# Substitutions in a minibinder against a staphylococcal azoreductase

Target, the FMN-dependent NADPH-azoreductase of Staphylococcus saprophyticus subsp. saprophyticus: MKGLIIVGSAKVGSHTTALSQYLKGHFEEHDFDVEIFDLAEQPIHQLDVSGASNLSESYKNNLQTLKTKAREADFFVLGSPNYHGSYSGILKNALDHLTMDDFKMKPVGLIGNSGGIVSSEPLSHLRLIVRSLLGIAVPTQIATHDTDFKKLDDGTYYLANEEFQLRARLFVDQIISFVKNSPYEHLK

Starting minibinder, 66 residues: SEEDEFLVMKALAFLSAVAENLTFEQFMAAFPEMKEVTEEAIEETGGDFDDEDIDRWADEVVERHQ

Predicted starting complex, target first:
């Protein structure tokens, strides 16, 4: 079973990345092959439907990697910081390069992070995008705050709040349960 | 087929409406009912139901499983 976590933070080494790494570790404890595609580290060029863009090899490779991993994934986690009460433009742009065939009938869990008042609005907005891509936005979600993390000496973060560590493990267990027990295989 | 994809989109709209209002455990417990409602609606109407029907059915499922 393969999973793809897409991180839509505009910052390398973000809180959303740190949460994603905690989830990945717990998925791997259950023998699930999970990868993180961090859009701050592997940026995706702005969608250009005219096809006139002159792309560097780095952009071409990033997009090809994203498309390949999405096609191969059995499930997704979509992660975004709270930017202006919603998901990031970077995440939306990456999703706009993907297709319904990539997501059709695959479960999607949602994660978010805020530096201000914690809100699930960005996640509710993402559910509409997932539905339009024919994915299954399961109830499974987490909304964290910056204070749920601690900073390491190298400038990266780890998920330090024990309550949210428990919720992260439950998040993983729920996704695994859905993947193993989906009653909707006949709709594929 | 375009008709099959349209029915899948309607089924996903129903699932989404339920998923927004239930816990994961309640959502998983609601699967047999959601499947039955969807299958009966397709059989009885040929897929001729709208967003208002879907919202009404989702409210009923949520009420029974909360």
């Amino acid at each position: 079973m393969k999973g793809l976590i897409i991180v839509g933070s505009a910052k390398v080494g973000s809180h959303t990345t740190a949460l994603s790494q905690y989830l990945k570790g717990h998925f791997e404890e259950h023998d699930f092959d999970v990868e993180i595609f961090d859009l701050a580290e592997q940026p995706i060029h702005q969608l250009d439907v005219s096809g006139a863009s002159n792309l560097s090899e780095s952009y071409k490779n990033n997009l090809q990697t994203l498309k390949t991993k999405a096609r191969e994934a059995d499930f997704f986690v979509l992660g975004s910081p709270n930017y202006h009460g919603s998901y990031s433009g970077i995440l939306k742009n990456a999703l706009d390069h993907l297709t319904m065939d990539d997501f059709k009938m695959k479960p999607v869990g949602l994660i978010g992070n805020s530096g201000g008042i914690v809100s699930s609005e960005p996640l509710s907005h993402l559910r509409l995008i997932v539905r339009s891509l024919l994915g299954i936005a399961v109830p499974t979600q987490i909304a964290t705050h910056d204070t749920d993390f601690k900073k390491l000496d190298d400038g990266t973060y780890y998920l330090a709040n024990e309550e949210f560590q428990l919720r992260a493990r439950l998040f993983v267990d729920q996704i695994i349960s859905f993947v193993k027990n989906s009653p909707y295989e006949h709709l594929k | 087929s375009e008709e099959d994809e349209f029915l899948v989109m309607k089924a996903l709209a129903f699932l989404s409406a339920v998923a927004e209002n239930l816990t994961f455990e309640q959502f998983m417990a609601a699967f047999p009912e959601m499947k039955e409602v969807t299958e009966e609606a397709i059989e009885e109407t040929g897929g001729d139901f709208d967003d208002e029907d879907i919202d009404r059915w989702a409210d009923e499922v949520v009420e029974r499983h909360q």

The target site includes a largely nonpolar loop (L134 to P139), the helical arginines R127 and R131, and a C-terminal stretch bearing F178, P183, Y184 and L187.

Nothing here comes from measurement; all structures and outcomes are predicted. Each round is compared with the reference, the best design so far. Initially that is the starting binder, which has no reliable placement on the target.

## Round 1: L15->I + A19->W + M28->F

What comes of a β-branched residue in helix 1, with aromatics in the loop and helix 2?

Prediction: The variant ranks lower. Like the start, it lacks a dependable pose, so contacts offer no explanation.

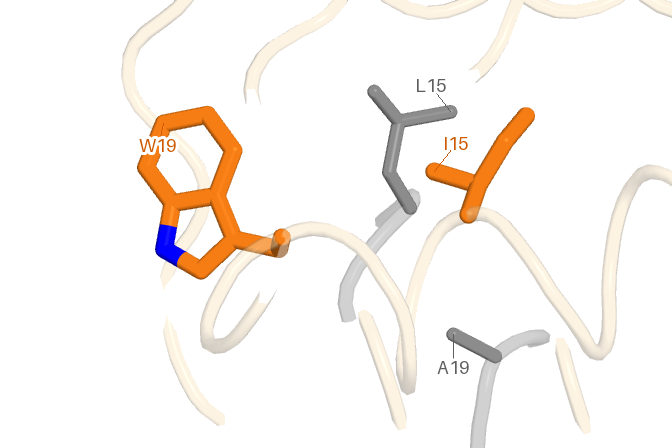
A19->W and L15->I, old binder overlaid on the new pose, with old side chains gray, new ones orange and no target residue (otherwise blue) in range. Dashes in these pictures mark polar contacts in a single prediction; only those that persist from model to model count as bonds in the text.

## Round 2: F24->L

What if leucine replaces this aromatic ring in helix 2?

Prediction: Predicted affinity is lower. The side chain stays nonpolar but shrinks, and neither version is placed well enough to assign contacts.

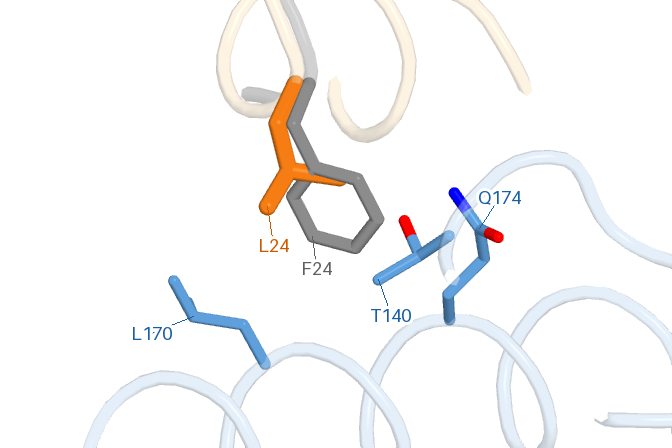
F24->L, old binder overlaid on the new pose, with target T140, L170 and Q174.

## Round 3: L22->R + F27->N + F31->A

How does the binder fare with an added loop charge and two fewer rings in helix 2?

Prediction: It ranks lower. Losing nonpolar surface may matter, but the pose remains uncertain.

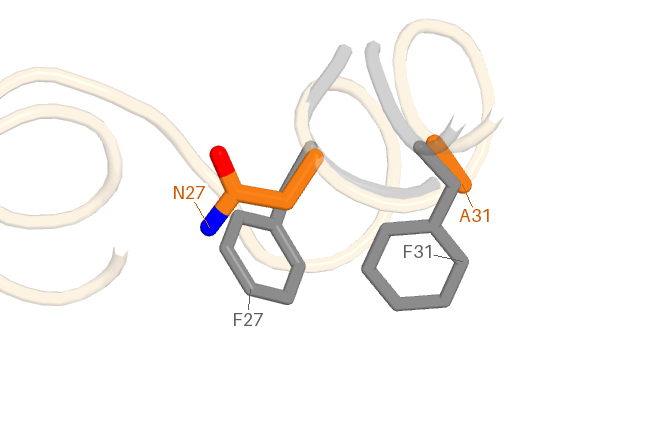
F31->A and F27->N in overlaid binders, with no target residue nearby.

## Round 4: N21->G

What does a flexible glycine do in the loop?

Prediction: Alone, it gives lower predicted affinity, with no trustworthy interface to show why.

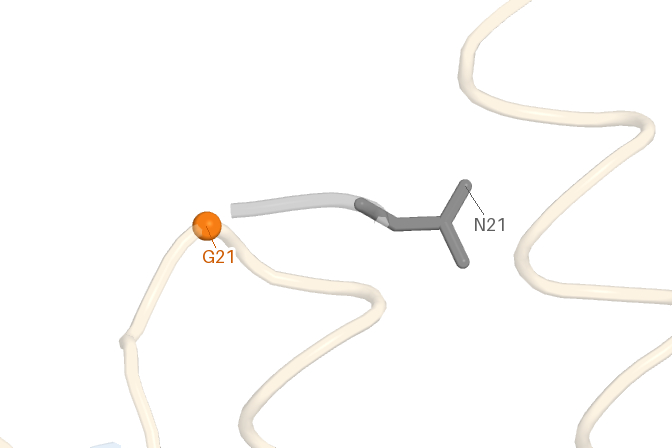
N21->G in overlaid binders, with no target residue close enough to draw.

## Round 5: S16->V + A19->H + M34->S

What if helix 1 loses a hydroxyl, the loop gains histidine and helix 2 trades methionine for serine?

Prediction: The combination ranks lower. Its placement is unresolved, and no single substitution can be blamed.

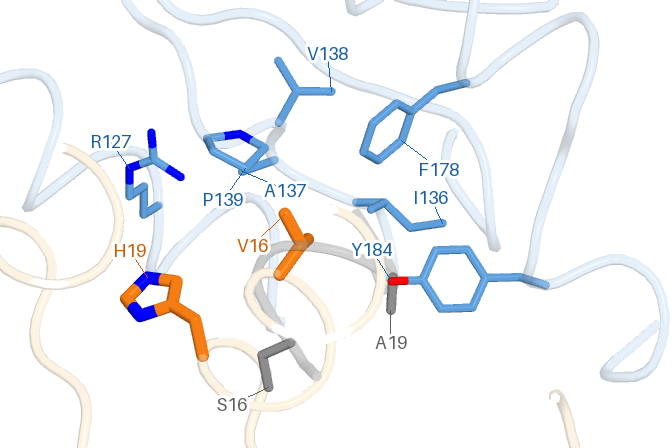
A19->H and S16->V in overlaid binders, near target R127, I136, A137 and P139.

## Round 6: E5->R

What follows from reversing a charge early in helix 1?

Prediction: Predicted affinity is lower, again without interpretable contacts. The starting binder remains the reference.

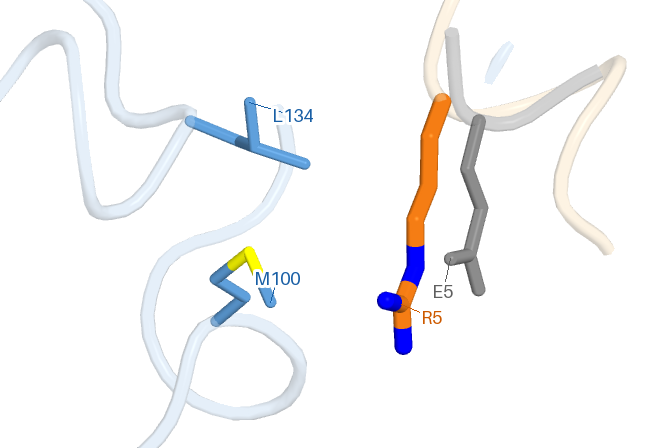
E5->R with target M100 and L134.

## Round 7: V8->I + N21->G + K35->L

What happens when the loop glycine accompanies more hydrophobic residues in helices 1 and 2?

Prediction: This design ranks far higher and becomes the reference, carrying all three substitutions forward. A credible pose appears: binder I8 rests against target L187, binder L35 grazes the same leucine, and binder G21 makes no lasting contact. Nonpolar side chains plausibly suit that leucine. Since N21->G alone ranks lower, the gain seems to need at least one of its companions, but neither is isolated.

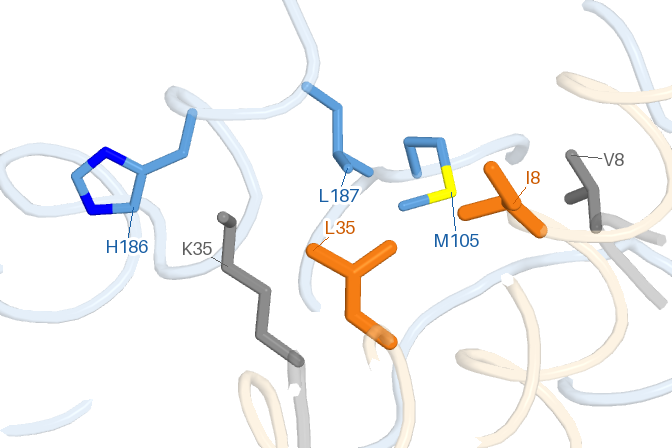
V8->I and K35->L with target M105, H186 and L187.

## Round 8: K10->T

How does a short, β-branched threonine compare with lysine in helix 1?

Prediction: It ranks far lower. Binder K10 only brushes target L134, and threonine has no stable partner. Elsewhere, binder F6 and A13 leave target L134, while binder M9 loses target M105 and gains L134. Threonine's weaker helix preference may disturb how the whole helix sits.

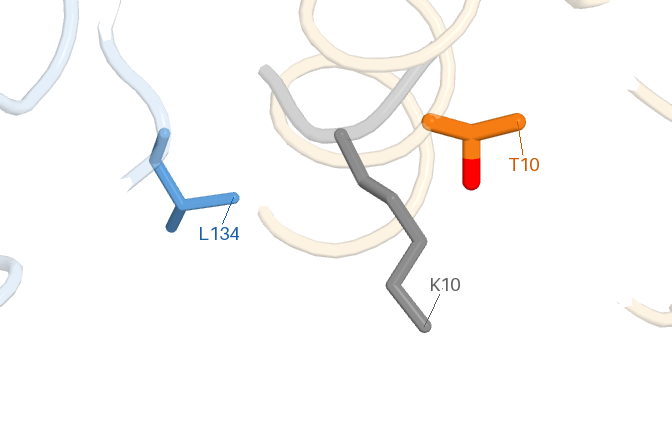
K10->T beside target L134.

## Round 9: F14->I + L22->E + F31->Y

What results from isoleucine in helix 1, an acid in the loop and a hydroxyl in helix 2?

Prediction: Predicted affinity is far lower, and the pose becomes unreliable. In the reference, binder F14 lies against target R131, binder L22 skims target P139, and binder F31 meets target I136, F178 and P183. Polar groups may suit the nonpolar partners poorly, though the effects cannot be separated.

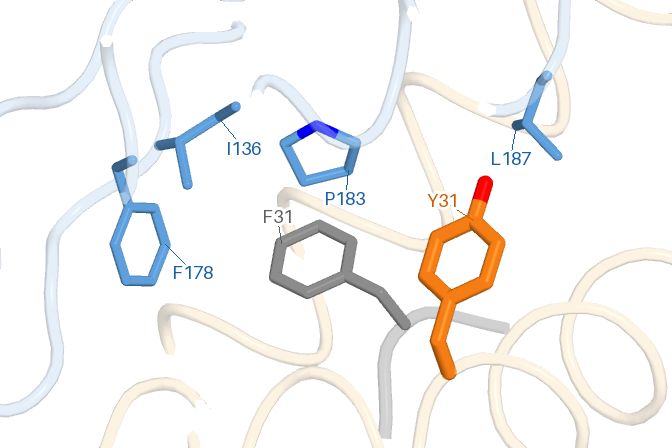
F31->Y with target I136, F178, P183 and L187.

## Round 10: E39->L

What if leucine replaces a helix 2 glutamate that has no regular target contact?

Prediction: The variant ranks higher and is the new reference. Binder L39 also stays off the target, so the benefit is probably indirect. Binder F6 gains target M100, binder M9 gains target L134, and binder A17 gains target R127. Meanwhile, binder I8 leaves target L187, and binder E20 loses its hydrogen bonds to target S124 and Q141.

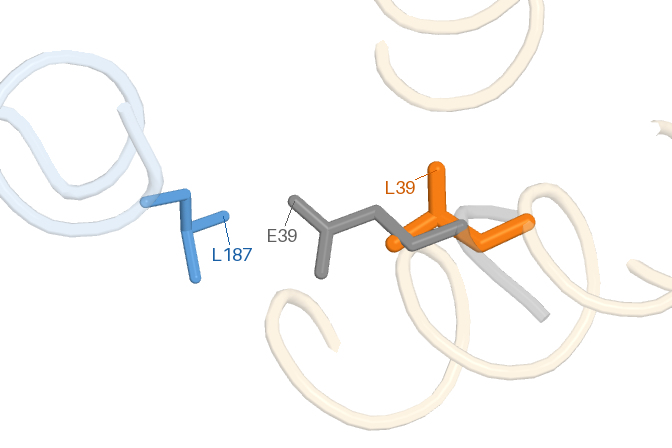
E39->L with target L187.

## Round 11: M9->E

What does a negative charge do at this interface position in helix 1?

Prediction: Predicted affinity is much lower. Methionine nestles among target K104, M105, L134 and Y184, whereas glutamate keeps only L134 and the binder shifts. Despite the nearby lysine, this patch appears to prefer a flexible nonpolar chain to a carboxylate, which is costly to bury.

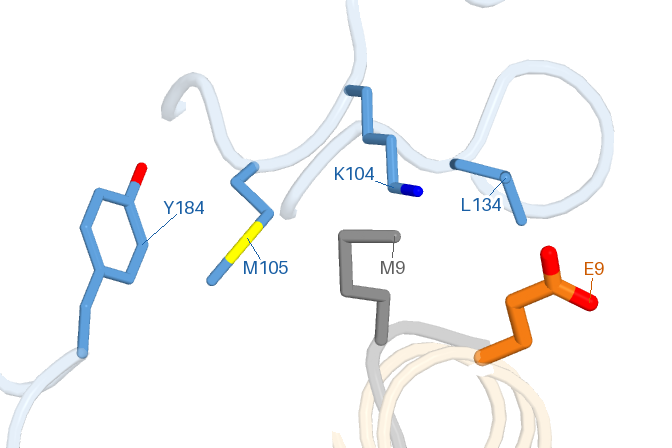
M9->E with target K104, M105, L134 and Y184.

## Round 12: A13->M + S16->L + F27->L

How do two larger residues in helix 1 combine with a smaller one in helix 2?

Prediction: Together they rank far lower, leaving no convincing pose. In the reference, binder A13 sits against target R131 and L134, and binder S16 hydrogen-bonds to the backbone of target A137. Binder F27 covers target I136, P139 and F178. Crowding, the missing hydroxyl or the missing ring could each contribute.

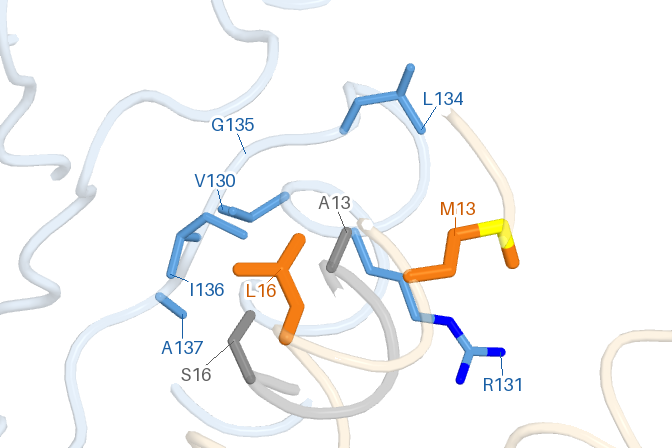
A13->M and S16->L overlaid on the reference pose, near target R131, L134, I136 and A137.

## Round 13: A19->N

What if a loop alanine becomes a polar amide?

Prediction: The design ranks far lower and can no longer be placed with confidence. Binder A19 makes only glancing contact with target P139, which hardly explains so large an effect. Altered loop geometry is one possibility.

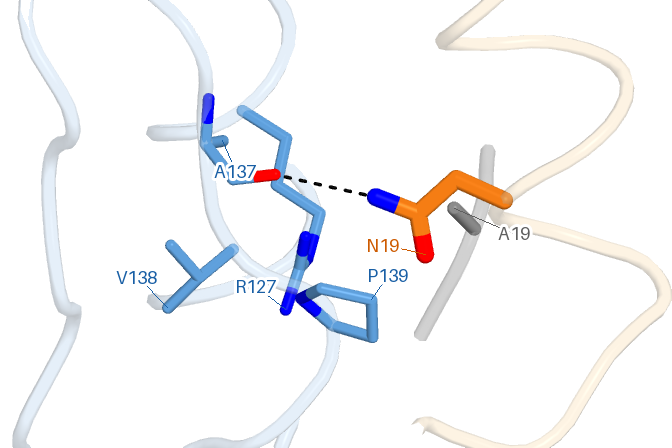
A19->N with target R127, A137, V138 and P139.

## Round 14: A17->L + L22->F + F31->Y

What comes of larger side chains in helix 1, the loop and helix 2?

Prediction: Predicted affinity is far lower, despite new contacts. Binder L17 adds target L128 to R127 and R131, and binder F22 presses on target P139 while its backbone hydrogen-bonds to target Q174. However, binder Y31 keeps target P183 without I136, and binder F6 loses target M100. Both variants containing F31->Y rank far lower, though neither isolates it.

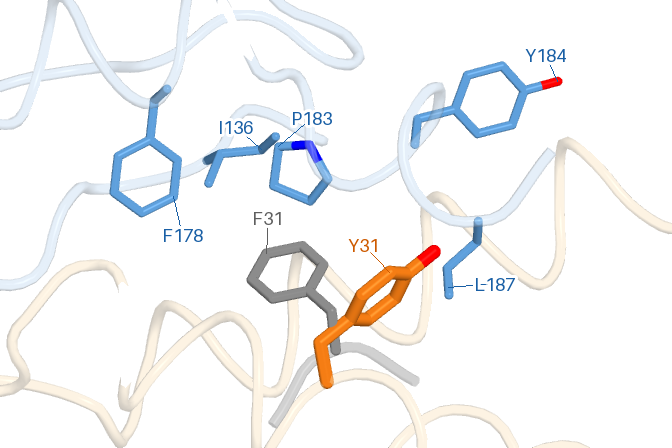
F31->Y among target I136, F178, P183, Y184 and L187.

## Round 15: M9->W + E20->D + T23->W

How does the binder respond to tryptophans in helix 1 and the loop, plus a shorter loop acid?

Prediction: It ranks much lower and loses its defined pose. Binder E20 and T23 touch the target only lightly in the reference, around P139, whereas binder M9 is well surrounded. Tryptophan may be too bulky there, but the loop substitutions could also be responsible.

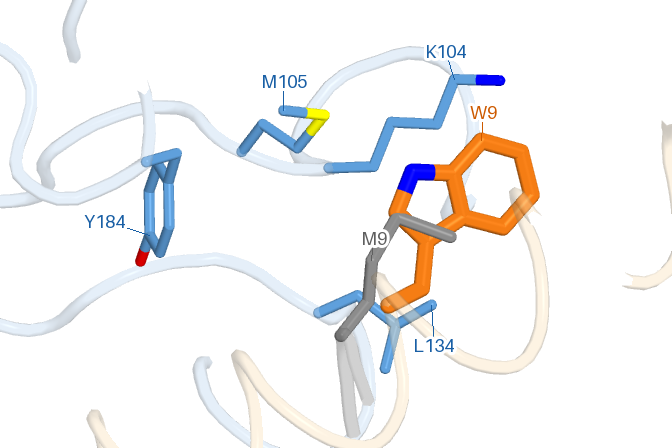
M9->W with target K104, M105, L134 and Y184.

## Round 16: F14->E

What if the helix 1 ring facing target R131 becomes an acid?

Prediction: Predicted affinity is lower. Glutamate forms a salt bridge with target R131 in place of the ring's packing, and binder E20 regains its hydrogen bonds. Binder S16 and A17, however, lose their hold on target R127. A charge pair apparently does not repay the lost packing.

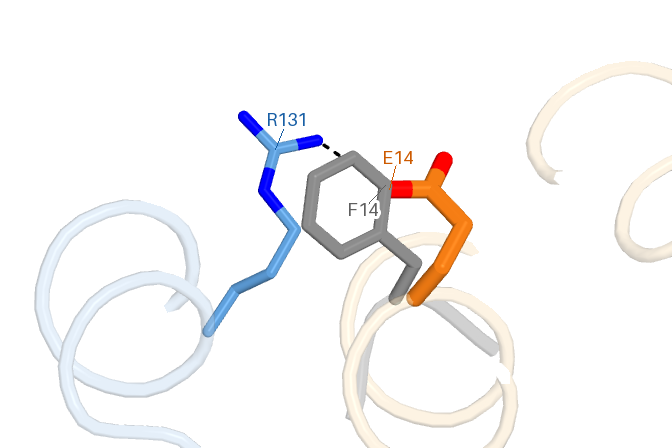
F14->E beside target R131.

## What does this target want from a binder?

The best design is that of round 10, carrying V8->I + N21->G + K35->L + E39->L. It ranks far higher than the start and has a confidently modelled interface.

Its sequence: SEEDEFLIMKALAFLSAVAEGLTFEQFMAAFPEMLEVTLEAIEETGGDFDDEDIDRWADEVVERHQ

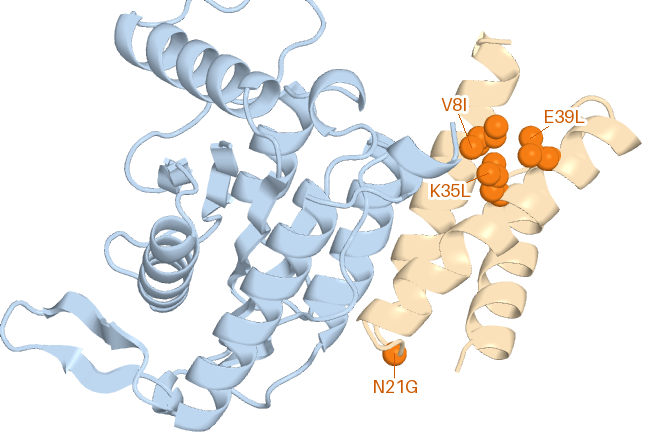
The final complex, target pale blue and binder pale orange, with substituted side chains as orange spheres.

On binder helix 1, the predictions favor nonpolar F6 and flexible M9 around target L134, small A13 and A17 beside the target arginines, and aromatic F14 against target R131. On helix 2, they favor hydrophobic F24, F27, M28 and F31 across target I136, P139, F178 and P183, with binder P32 and L35 on target L187. Polar links join binder S16 to target R127 and A137, binder E5 to target Y184, and binder D55 in helix 3 to target R131. Many of these preferences rest on modelled contacts or combined substitutions alone.

The predictions argue against acids at binder positions 9 and 14 and, less certainly, against added bulk at 13, 16 and 17 or tyrosine at 31. Binder positions with little target contact matter too: keeping K10 and A19, and placing leucine at 39, each gives higher predicted affinity than the alternative tested alone.